# Designing a minibinder against a secondary thiamine-phosphate synthase enzyme

This site on a bacterial secondary thiamine-phosphate synthase enzyme poses a problem of mixed chemistry. Its strands carry oily and aromatic side chains close to small hydroxyl groups, while the neighbouring loops carry charges of both signs. A binder has to cover the nonpolar surface without stranding polar groups away from water or a partner.

Target sequence: MEIKVKTTKHDEILDITDKIAELIKNEETEEGMCFVFVKHTTCAVTTSEYTNDVKQDFLDFLRKITPQINFRHDQKHSPDHLLSSLIGPSLSIPIKDGALDLGTWQRVFLVELSGPKERTISVTIIDE

Starting binder, 66 residues: GPSLERLRRSPRVTLYLFRLPDRTVYVVLVRDADGYAQYVEEFAEAQRAEAEALGDELIAADRANQ

Predicted starting complex, target first:
């Protein structure tokens, strides 16, 4: 299954939790595993605890930890690729009682690092 | 199609093999007494030995607490 989203900024975080939860509801999976994967090298997926203001703080943090060095691969886009690789392209989330087994405040984020772009998110749901 | 196999298990710990459409992964899952996840780690197919080592360690610890 695939989720398609359009990002509108160079750096952007989208909460995709409810989109995934709707897929689980439609599959009628009560117990199992949800695998989330992005096939892109300049965006990532992760989980984080957040309020609405935390998204911008997270993006600001990522750019502050990026060193100002001469990148050998692609001077303009190397930080975007490296940050994406550091965060990671995949998640494994258990399904319990028909829902993503997340912590109370935990959400699933798509982290855009080279937008605006259309991004495809692969979601695989396996019944236990 | 996508599938799972439970390779090793104890009351709270399971080592899975998942076959996804484009990759195979191993997962170590630890559950609390109510069945909710306490720990989840995914391993790439090439990391089978690492997955089995962690799974065996956690299973042994779980069994020792029975």
């Amino acid at each position: 299954m695939e989720i398609k989203v359009k990002t509108t900024k160079h750096d952007e975080i989208l909460d995709i939790t409810d989109k995934i939860a709707e897929l689980i509801k439609n599959e009628e999976t009560e117990e199992g595993m949800c695998f989330v994967f992005v096939k892109h090298t300049t965006c990532a997926v992760t989980t984080s605890e957040y309020t609405n203001d935390v998204k911008q703080d997270f993006l600001d943090f990522l750019r502050k930890i990026t060193p100002q060095i001469n990148f050998r691969h692609d001077q303009k886009h190397s930080p975007d690729h490296l940050l994406s690789s550091l965060i990671g392209p995949s998640l494994s989330i258990p399904i319990k009682d028909g829902a993503l087994d997340l912590g109370t405040w935990q959400r699933v984020f798509l982290v855009e690092l080279s937008g605006p772009k259309e991004r495809t998110i692969s979601v695989t749901i396996i019944d236990e | 199609g996508p599938s799972l196999e439970r390779l090793r298990r104890s009351p709270r710990v399971t080592l899975y093999l998942f076959r996804l459409p484009d990759r195979t992964v191993y997962v170590v899952l630890v559950r609390d007494a109510d069945g909710y996840a306490q720990y989840v780690e995914e391993f790439a197919e090439a990391q089978r030995a690492e997955a089995e080592a962690l799974g065996d360690e956690l299973i042994a610890a779980d069994r020792a607490n029975q």

All structures and outcomes here are computed predictions, untested by experiment. Each mutant is made from the best design so far and compared with it, and an edit is carried forward only where stated.

1. V27I enlarges Val27, which lies on the binder's third strand and rests against the target's Phe35. Is this an improvement or a regression in binding? Prediction: A regression. The mutant has no reliable placement on the target, so its contacts are unknown. Isoleucine adds only one carbon, which suggests that there is little spare room here.

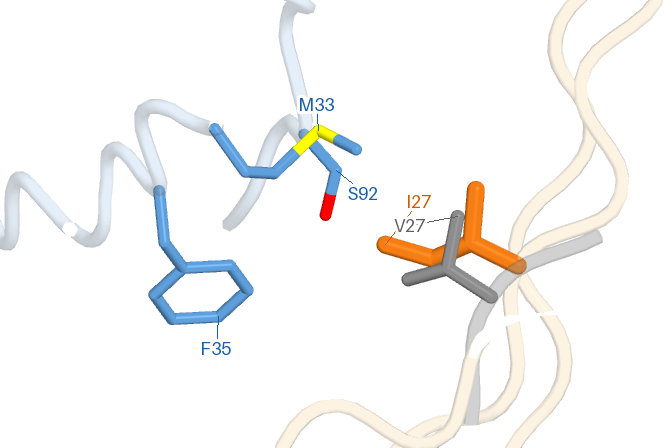
V27I is shown with target Met33, Phe35 and Ser92, with the old side chain gray, the new one orange and target residues blue. Throughout, dashed lines are the polar contacts of just the one model drawn; only those that persist from model to model count as bonds in the text.

2. G35V adds a side chain to Gly35, a binder loop residue that only grazes the target's Lys96 and Asp101. Should we expect a boost in binding? Prediction: No, expect a steep decline. No convincing complex emerges. Glycine allows backbone angles that branched valine resists, so the edit may distort the loop.

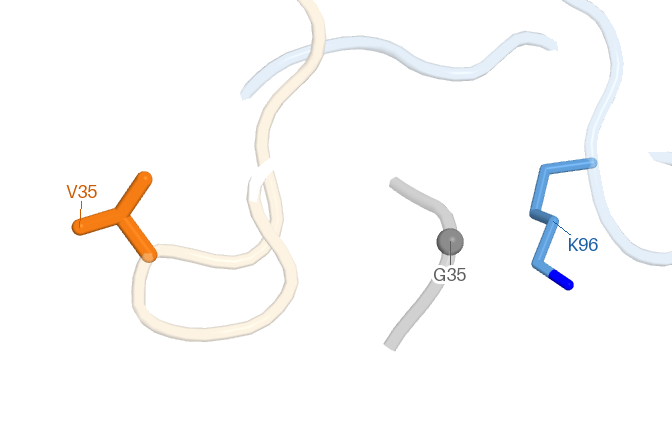
G35V is laid onto the earlier design's pose beside target Lys96.

3. L20H puts histidine in place of Leu20, which reaches from the binder's second strand to the target's Phe35 and Thr124. Would binding be better or worse? Prediction: Worse. The binder's position becomes uncertain. A polar ring is probably a poor substitute for leucine's hydrocarbon against the target's phenylalanine.

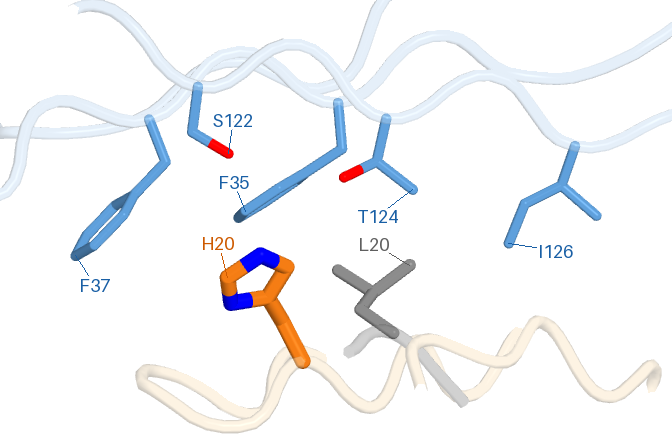
L20H appears with target Phe35, Phe37, Ser122, Thr124 and Ile126.

4. L4F gives the binder's first strand an aromatic ring where Leu4 meets the target's Ile126 and Glu128. What does this do to affinity? Prediction: It leaves it about the same. Phenylalanine touches the same partners, so the position seems to accept extra bulk without profiting from it.

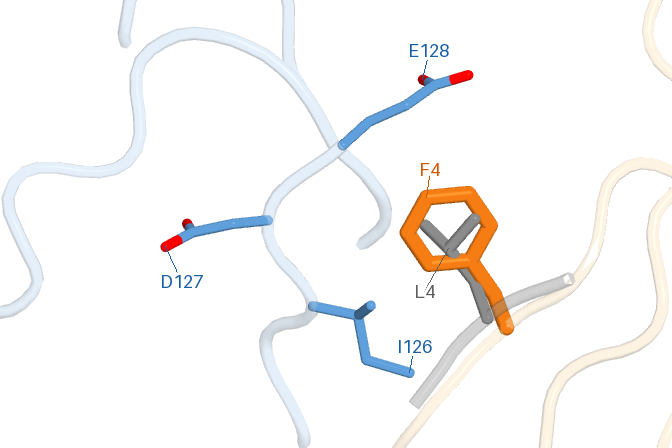
L4F is shown beside target Ile126, Asp127 and Glu128.

5. R23M removes the charge of Arg23, a residue on the binder's third strand that leans on the target's Phe37. Where does this mutant stand in binding relative to the best design so far? Prediction: Behind it. Methionine still reaches that ring, so the contacts do not explain the decline. A polar tip may suit this position better than an oily one.

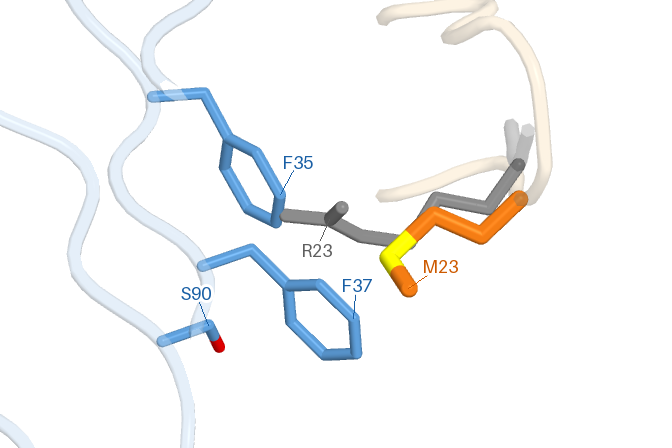
R23M is drawn with target Phe35, Phe37 and Ser90.

6. E42V replaces Glu42, on the binder's fourth strand, which hydrogen-bonds to the target's Ser92. Would the binder hold on more firmly with valine? Prediction: No, less firmly. The bound arrangement is too uncertain to read. Valine's short, nonpolar side chain cannot form that hydrogen bond, a likely reason for the loss.

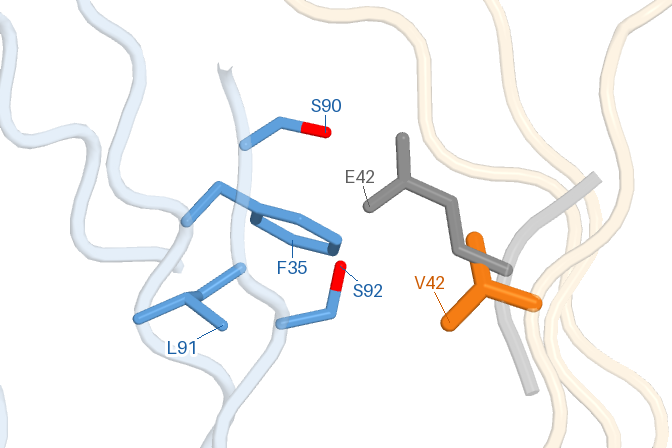
E42V appears with target Phe35, Ser90, Leu91 and Ser92.

7. E42Q turns the acid of binder Glu42, the partner of target Ser92, into a neutral amide. Does binding improve or regress? Prediction: It improves, and E42Q is carried forward. Gln42 hydrogen-bonds to both the side chains and the backbone of the target's Ser90 and Ser92, and fits against its Leu91 and Ser92. Glutamine keeps glutamate's reach but can donate hydrogen bonds as well as accept them, which probably suits this strand.

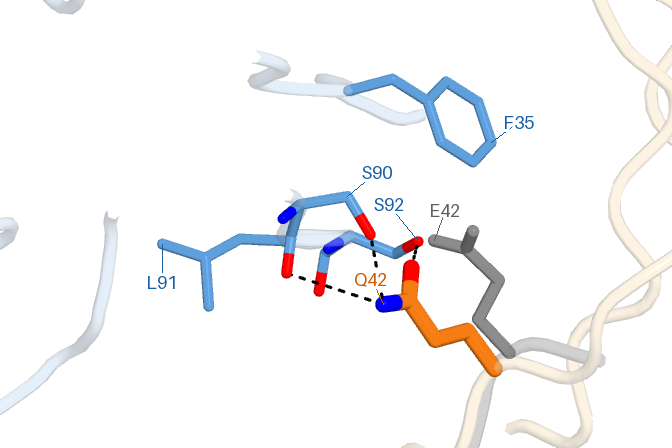
E42Q is shown with target Phe35, Ser90, Leu91 and Ser92.

8. L29V shortens Leu29, which sits on the binder's third strand against the target's Pro94. Is a boost in binding likely? Prediction: No, expect little change. Valine keeps the proline contact. Elsewhere, binder Leu4 and Tyr16 gain contact with target Met33, and binder Phe18 with target Cys34. The binder's Leu4, Val27 and Arg31 lose their links to the target's Ile126, Phe35 and Glu128, respectively, so gains and losses may cancel.

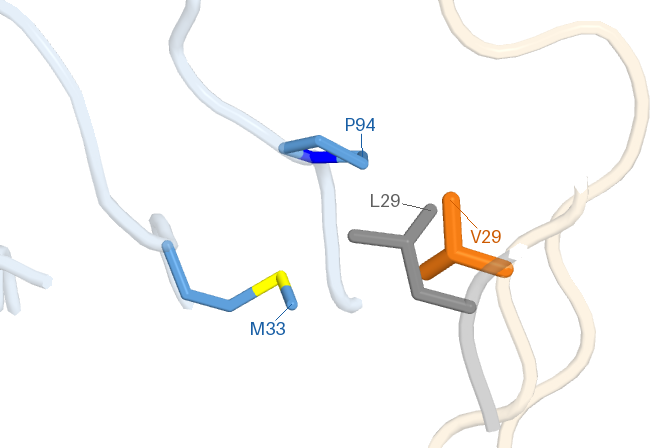
L29V is drawn beside target Met33 and Pro94.

9. Y36S removes the ring of Tyr36, a binder loop residue that lies against the target's Lys96 and Asp101 and hydrogen-bonds to its Asp97. Would this make binding worse or better? Prediction: Worse. Serine scarcely reaches Lys96 and Asp101, and the hydrogen bond is gone. The ring seems to provide both a broad contact surface and the length to position a hydroxyl.

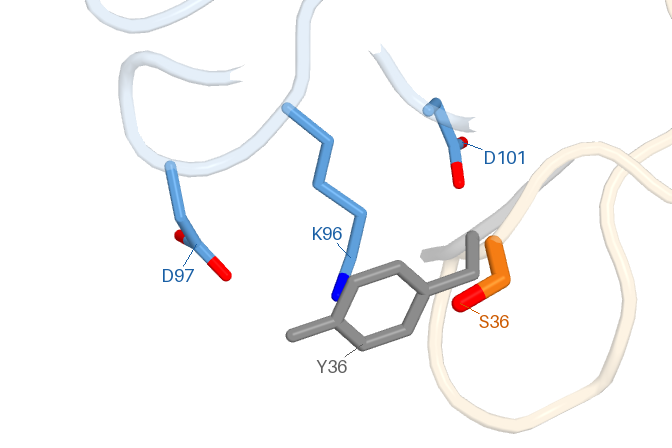
Y36S appears with target Lys96, Asp97 and Asp101.

10. E50Q neutralizes Glu50, in the binder's helix, which has no lasting contact with the target. What happens to affinity? Prediction: It is essentially unchanged. Glutamine also finds no steady partner, so this charge probably matters little to the interface.

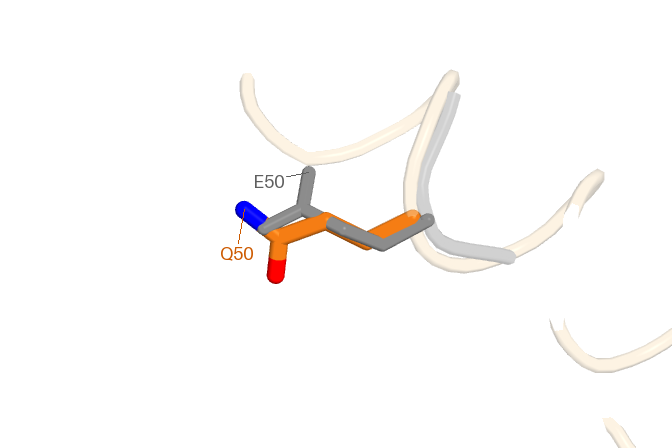
E50Q is shown with no target residue close enough to draw.

11. P2R introduces arginine near the binder's amino terminus, where the loop residue Pro2 touches the target's Thr124 and Ile126. Where does its binding stand against the best design so far? Prediction: About level. Arginine keeps both contacts and adds a hydrogen bond to the backbone of target Ile125. The cost of holding a flexible side chain still may offset that bond.

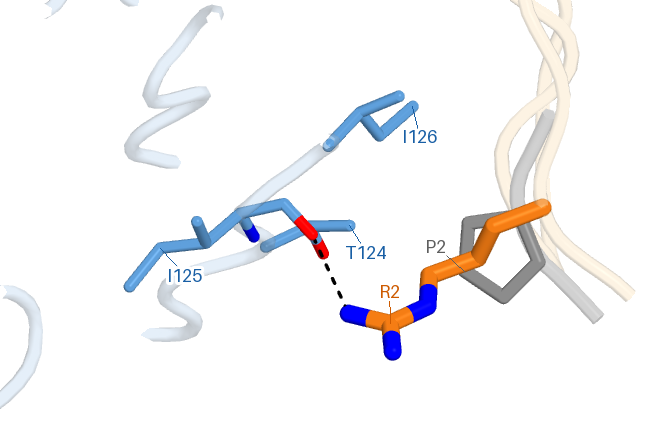
P2R is drawn with target Thr124, Ile125 and Ile126.

12. F18L trims Phe18, on the binder's second strand, whose ring meets the target's Met33, Phe35 and Ile126. Would leucine give a firmer hold? Prediction: Yes, firmer, and F18L joins E42Q. Leucine keeps the same partners. Binder Leu4 gains contact with target Gly32 and Met33, and binder Tyr16 with Met33, while binder Val27 and Ala37 leave target Phe35 and Pro94, respectively. A smaller side chain may let the binder settle more comfortably around the target's methionine.

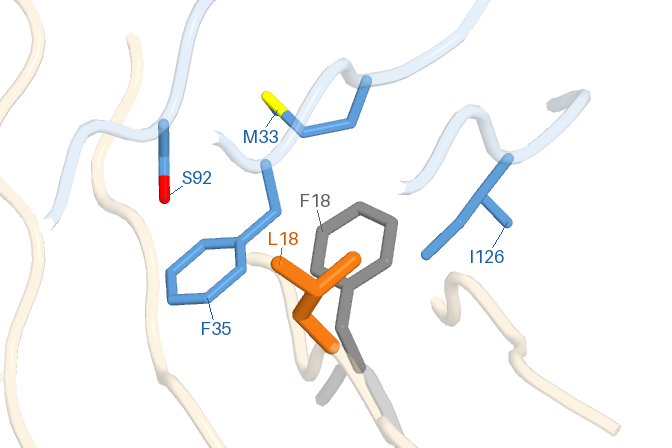
F18L appears with target Met33, Phe35, Ser92 and Ile126.

13. Q42N shortens binder Gln42, whose amide bonds to the side chains and backbone of the target's Ser90 and Ser92. For binding, is that an improvement or a regression? Prediction: A regression. Asparagine keeps the side-chain bonds but loses those to the backbone, along with contact with target Leu91. Binder Val40 picks up target Ser92, while binder Leu4 and Leu18 lose target Gly32 and Met33, respectively. The amide apparently needs glutamine's extra carbon to reach the backbone.

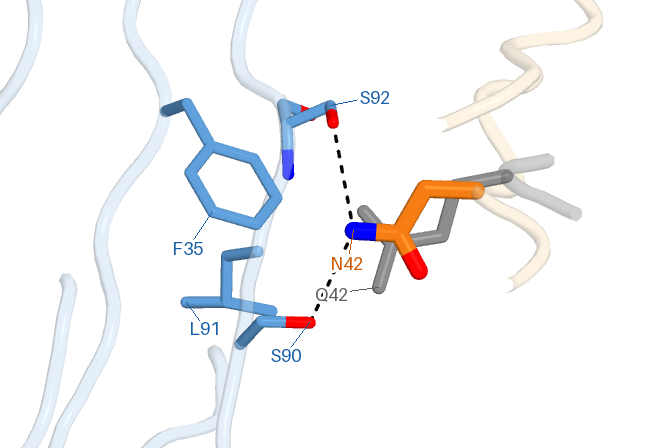
Q42N is shown beside target Phe35, Ser90, Leu91 and Ser92.

14. R31F places phenylalanine on the binder's third strand, where Arg31 forms a salt bridge with the target's Glu128. Should we expect stronger binding? Prediction: No, expect a large drop. The mutant cannot be placed with confidence. A nonpolar ring cannot pair with the acid and may crowd it. Since L29V loses this bridge at little apparent cost, the ring itself is probably part of the trouble.

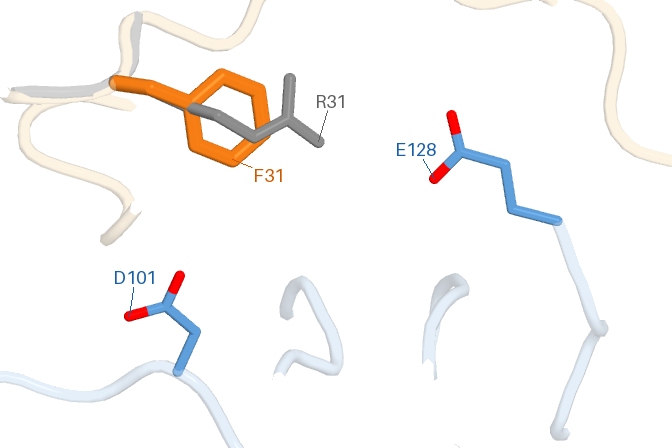
R31F is laid onto the earlier design's pose with target Asp101 and Glu128.

15. Q42F substitutes a ring for the amide of binder Gln42, which engages the target strand from Ser90 to Ser92. Would the mutant bind worse or better? Prediction: Far worse. No dependable bound structure results. Phenylalanine offers no side-chain hydrogen bonds and may be too bulky. Together with valine, glutamate and asparagine, it suggests that both length and bonding chemistry matter here.

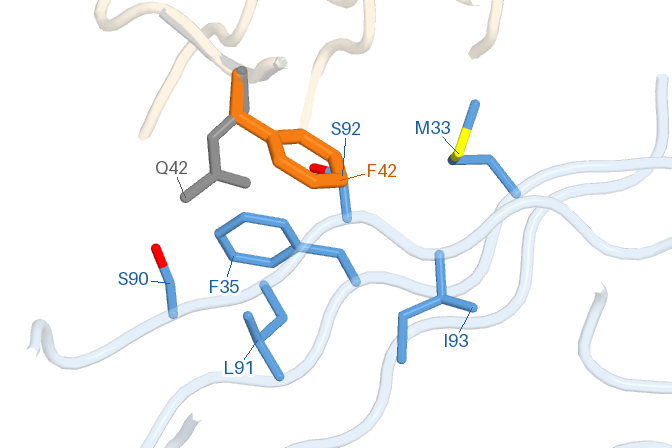
Q42F is overlaid on the earlier design's pose with target Met33, Phe35 and Ser90 through Ile93.

16. L20K puts a positive charge where binder Leu20 covers the target's Phe35 and Thr124. What does that do to affinity? Prediction: It lowers it sharply. How the mutant would sit is unclear. Burying a charge without a partner is costly, and the outcomes for lysine and histidine both point to a need for a nonpolar side chain.

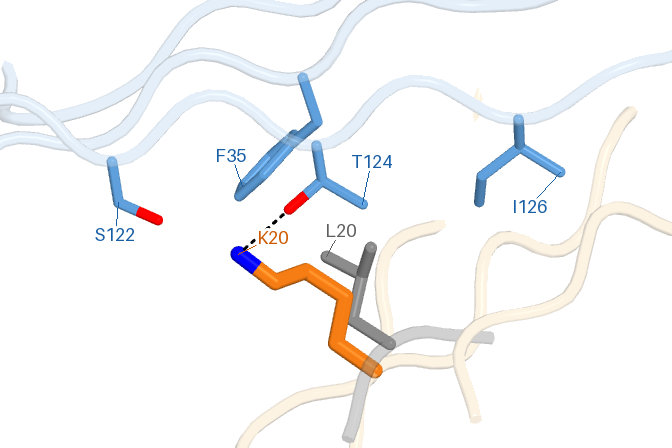
L20K is drawn with target Phe35, Ser122, Thr124 and Ile126.

17. R23Q replaces binder Arg23, now touching the target's Phe35 and Phe37, with a shorter, neutral side chain. Where does this leave binding relative to the best design so far? Prediction: Ahead, and R23Q is kept alongside F18L and E42Q. Glutamine touches only Phe35, and the neighbouring binder Asp22 gains a salt bridge to target Lys39. Binder Leu4 and Leu18 lose target Gly32 and Phe35, respectively. Removing arginine may free Asp22 to pair, but methionine also removes the charge and fares worse in the starting design, so staying polar seems to matter too.

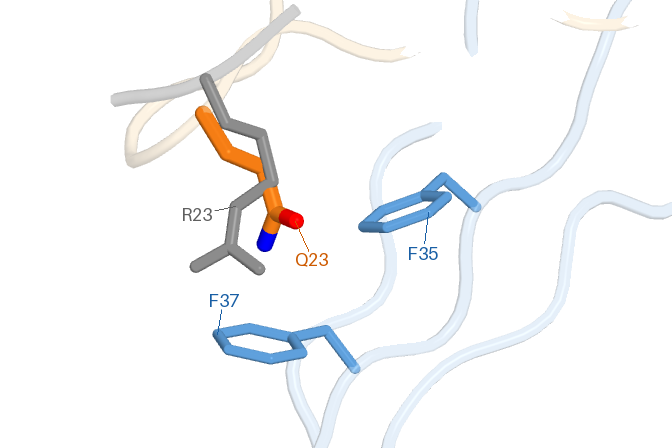
R23Q appears beside target Phe35 and Phe37.

18. L18M offers a longer, unbranched chain in place of binder Leu18, which now touches only the target's Met33. Would the binder hold on more firmly? Prediction: No, about as firmly as before. Methionine reaches the target's Phe35 and Ile126 as well, without clear benefit. The original phenylalanine reaches them too, suggesting that ease of fit matters more here than breadth of contact.

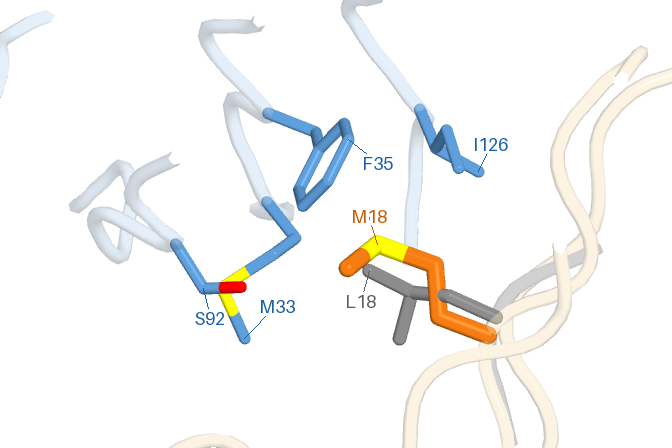
L18M is shown with target Met33, Phe35, Ser92 and Ile126.

19. A37R lengthens Ala37, a binder loop residue that touches the target's Asp101 and hydrogen-bonds to it through its own backbone. Is this an improvement or a regression in binding? Prediction: A regression. Arginine keeps those links, touches target Pro94, and adds hydrogen bonds to the target's Gln106 and Asp101 backbone. Binder Tyr36 gains a bond to target Asp97, while binder Val40 loses Pro94. The contacts do not readily explain the decline, though confining a long, charged side chain may cost more than the bonds repay.

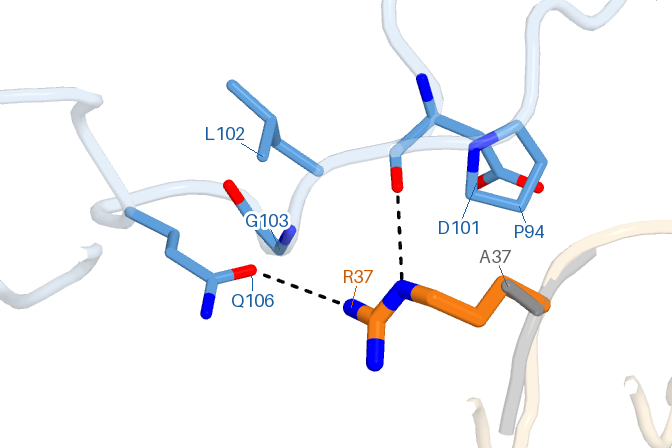
A37R is drawn with target Pro94, Asp101, Leu102, Gly103 and Gln106.

The best design overall is mutant 17, which carries F18L, R23Q and E42Q. It is predicted to bind far better than the starting design, and its interface is modelled with confidence.

Final sequence: GPSLERLRRSPRVTLYLLRLPDQTVYVVLVRDADGYAQYVEQFAEAQRAEAEALGDELIAADRANQ

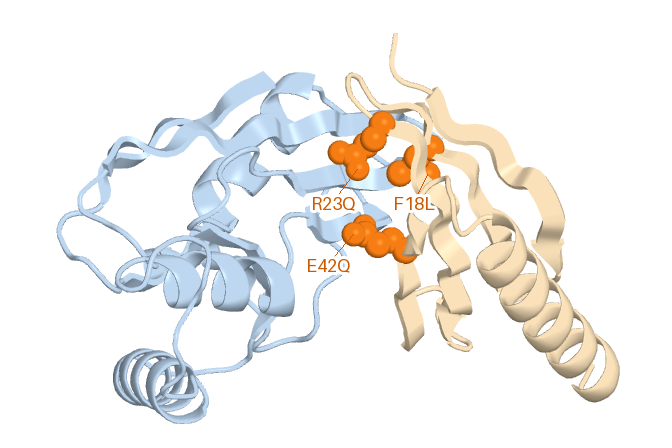
The final complex shows the target in pale blue and the binder in pale orange, with side chains that differ from the start as orange spheres.

The predictions favor a binder that covers the target's Met33, Phe35, Thr124 and Ile126 with moderately sized nonpolar side chains. That means leucine or methionine at binder position 18 and leucine at 20, with valine preferred to isoleucine nearby at 27. Beside this patch, they favor glutamine at binder position 42, long enough to bond with both the hydroxyls and the backbone of the target's Ser90 and Ser92.

Around the rim, the favored binder has Arg31 paired with target Glu128, Tyr36 against target Lys96 and Asp101, and small loop residues at 35 and 37. Neutral, polar glutamine is preferred at 23, where it accompanies a salt bridge from binder Asp22 to target Lys39. Binder positions 2, 4, 29 and 50 tolerate the edits tried.

The predictions weigh most heavily against lysine at binder position 20, valine at 35, and phenylalanine at 31 or 42. They also caution against judging an edit by added contacts alone, since these can come with no gain or even a loss in predicted binding.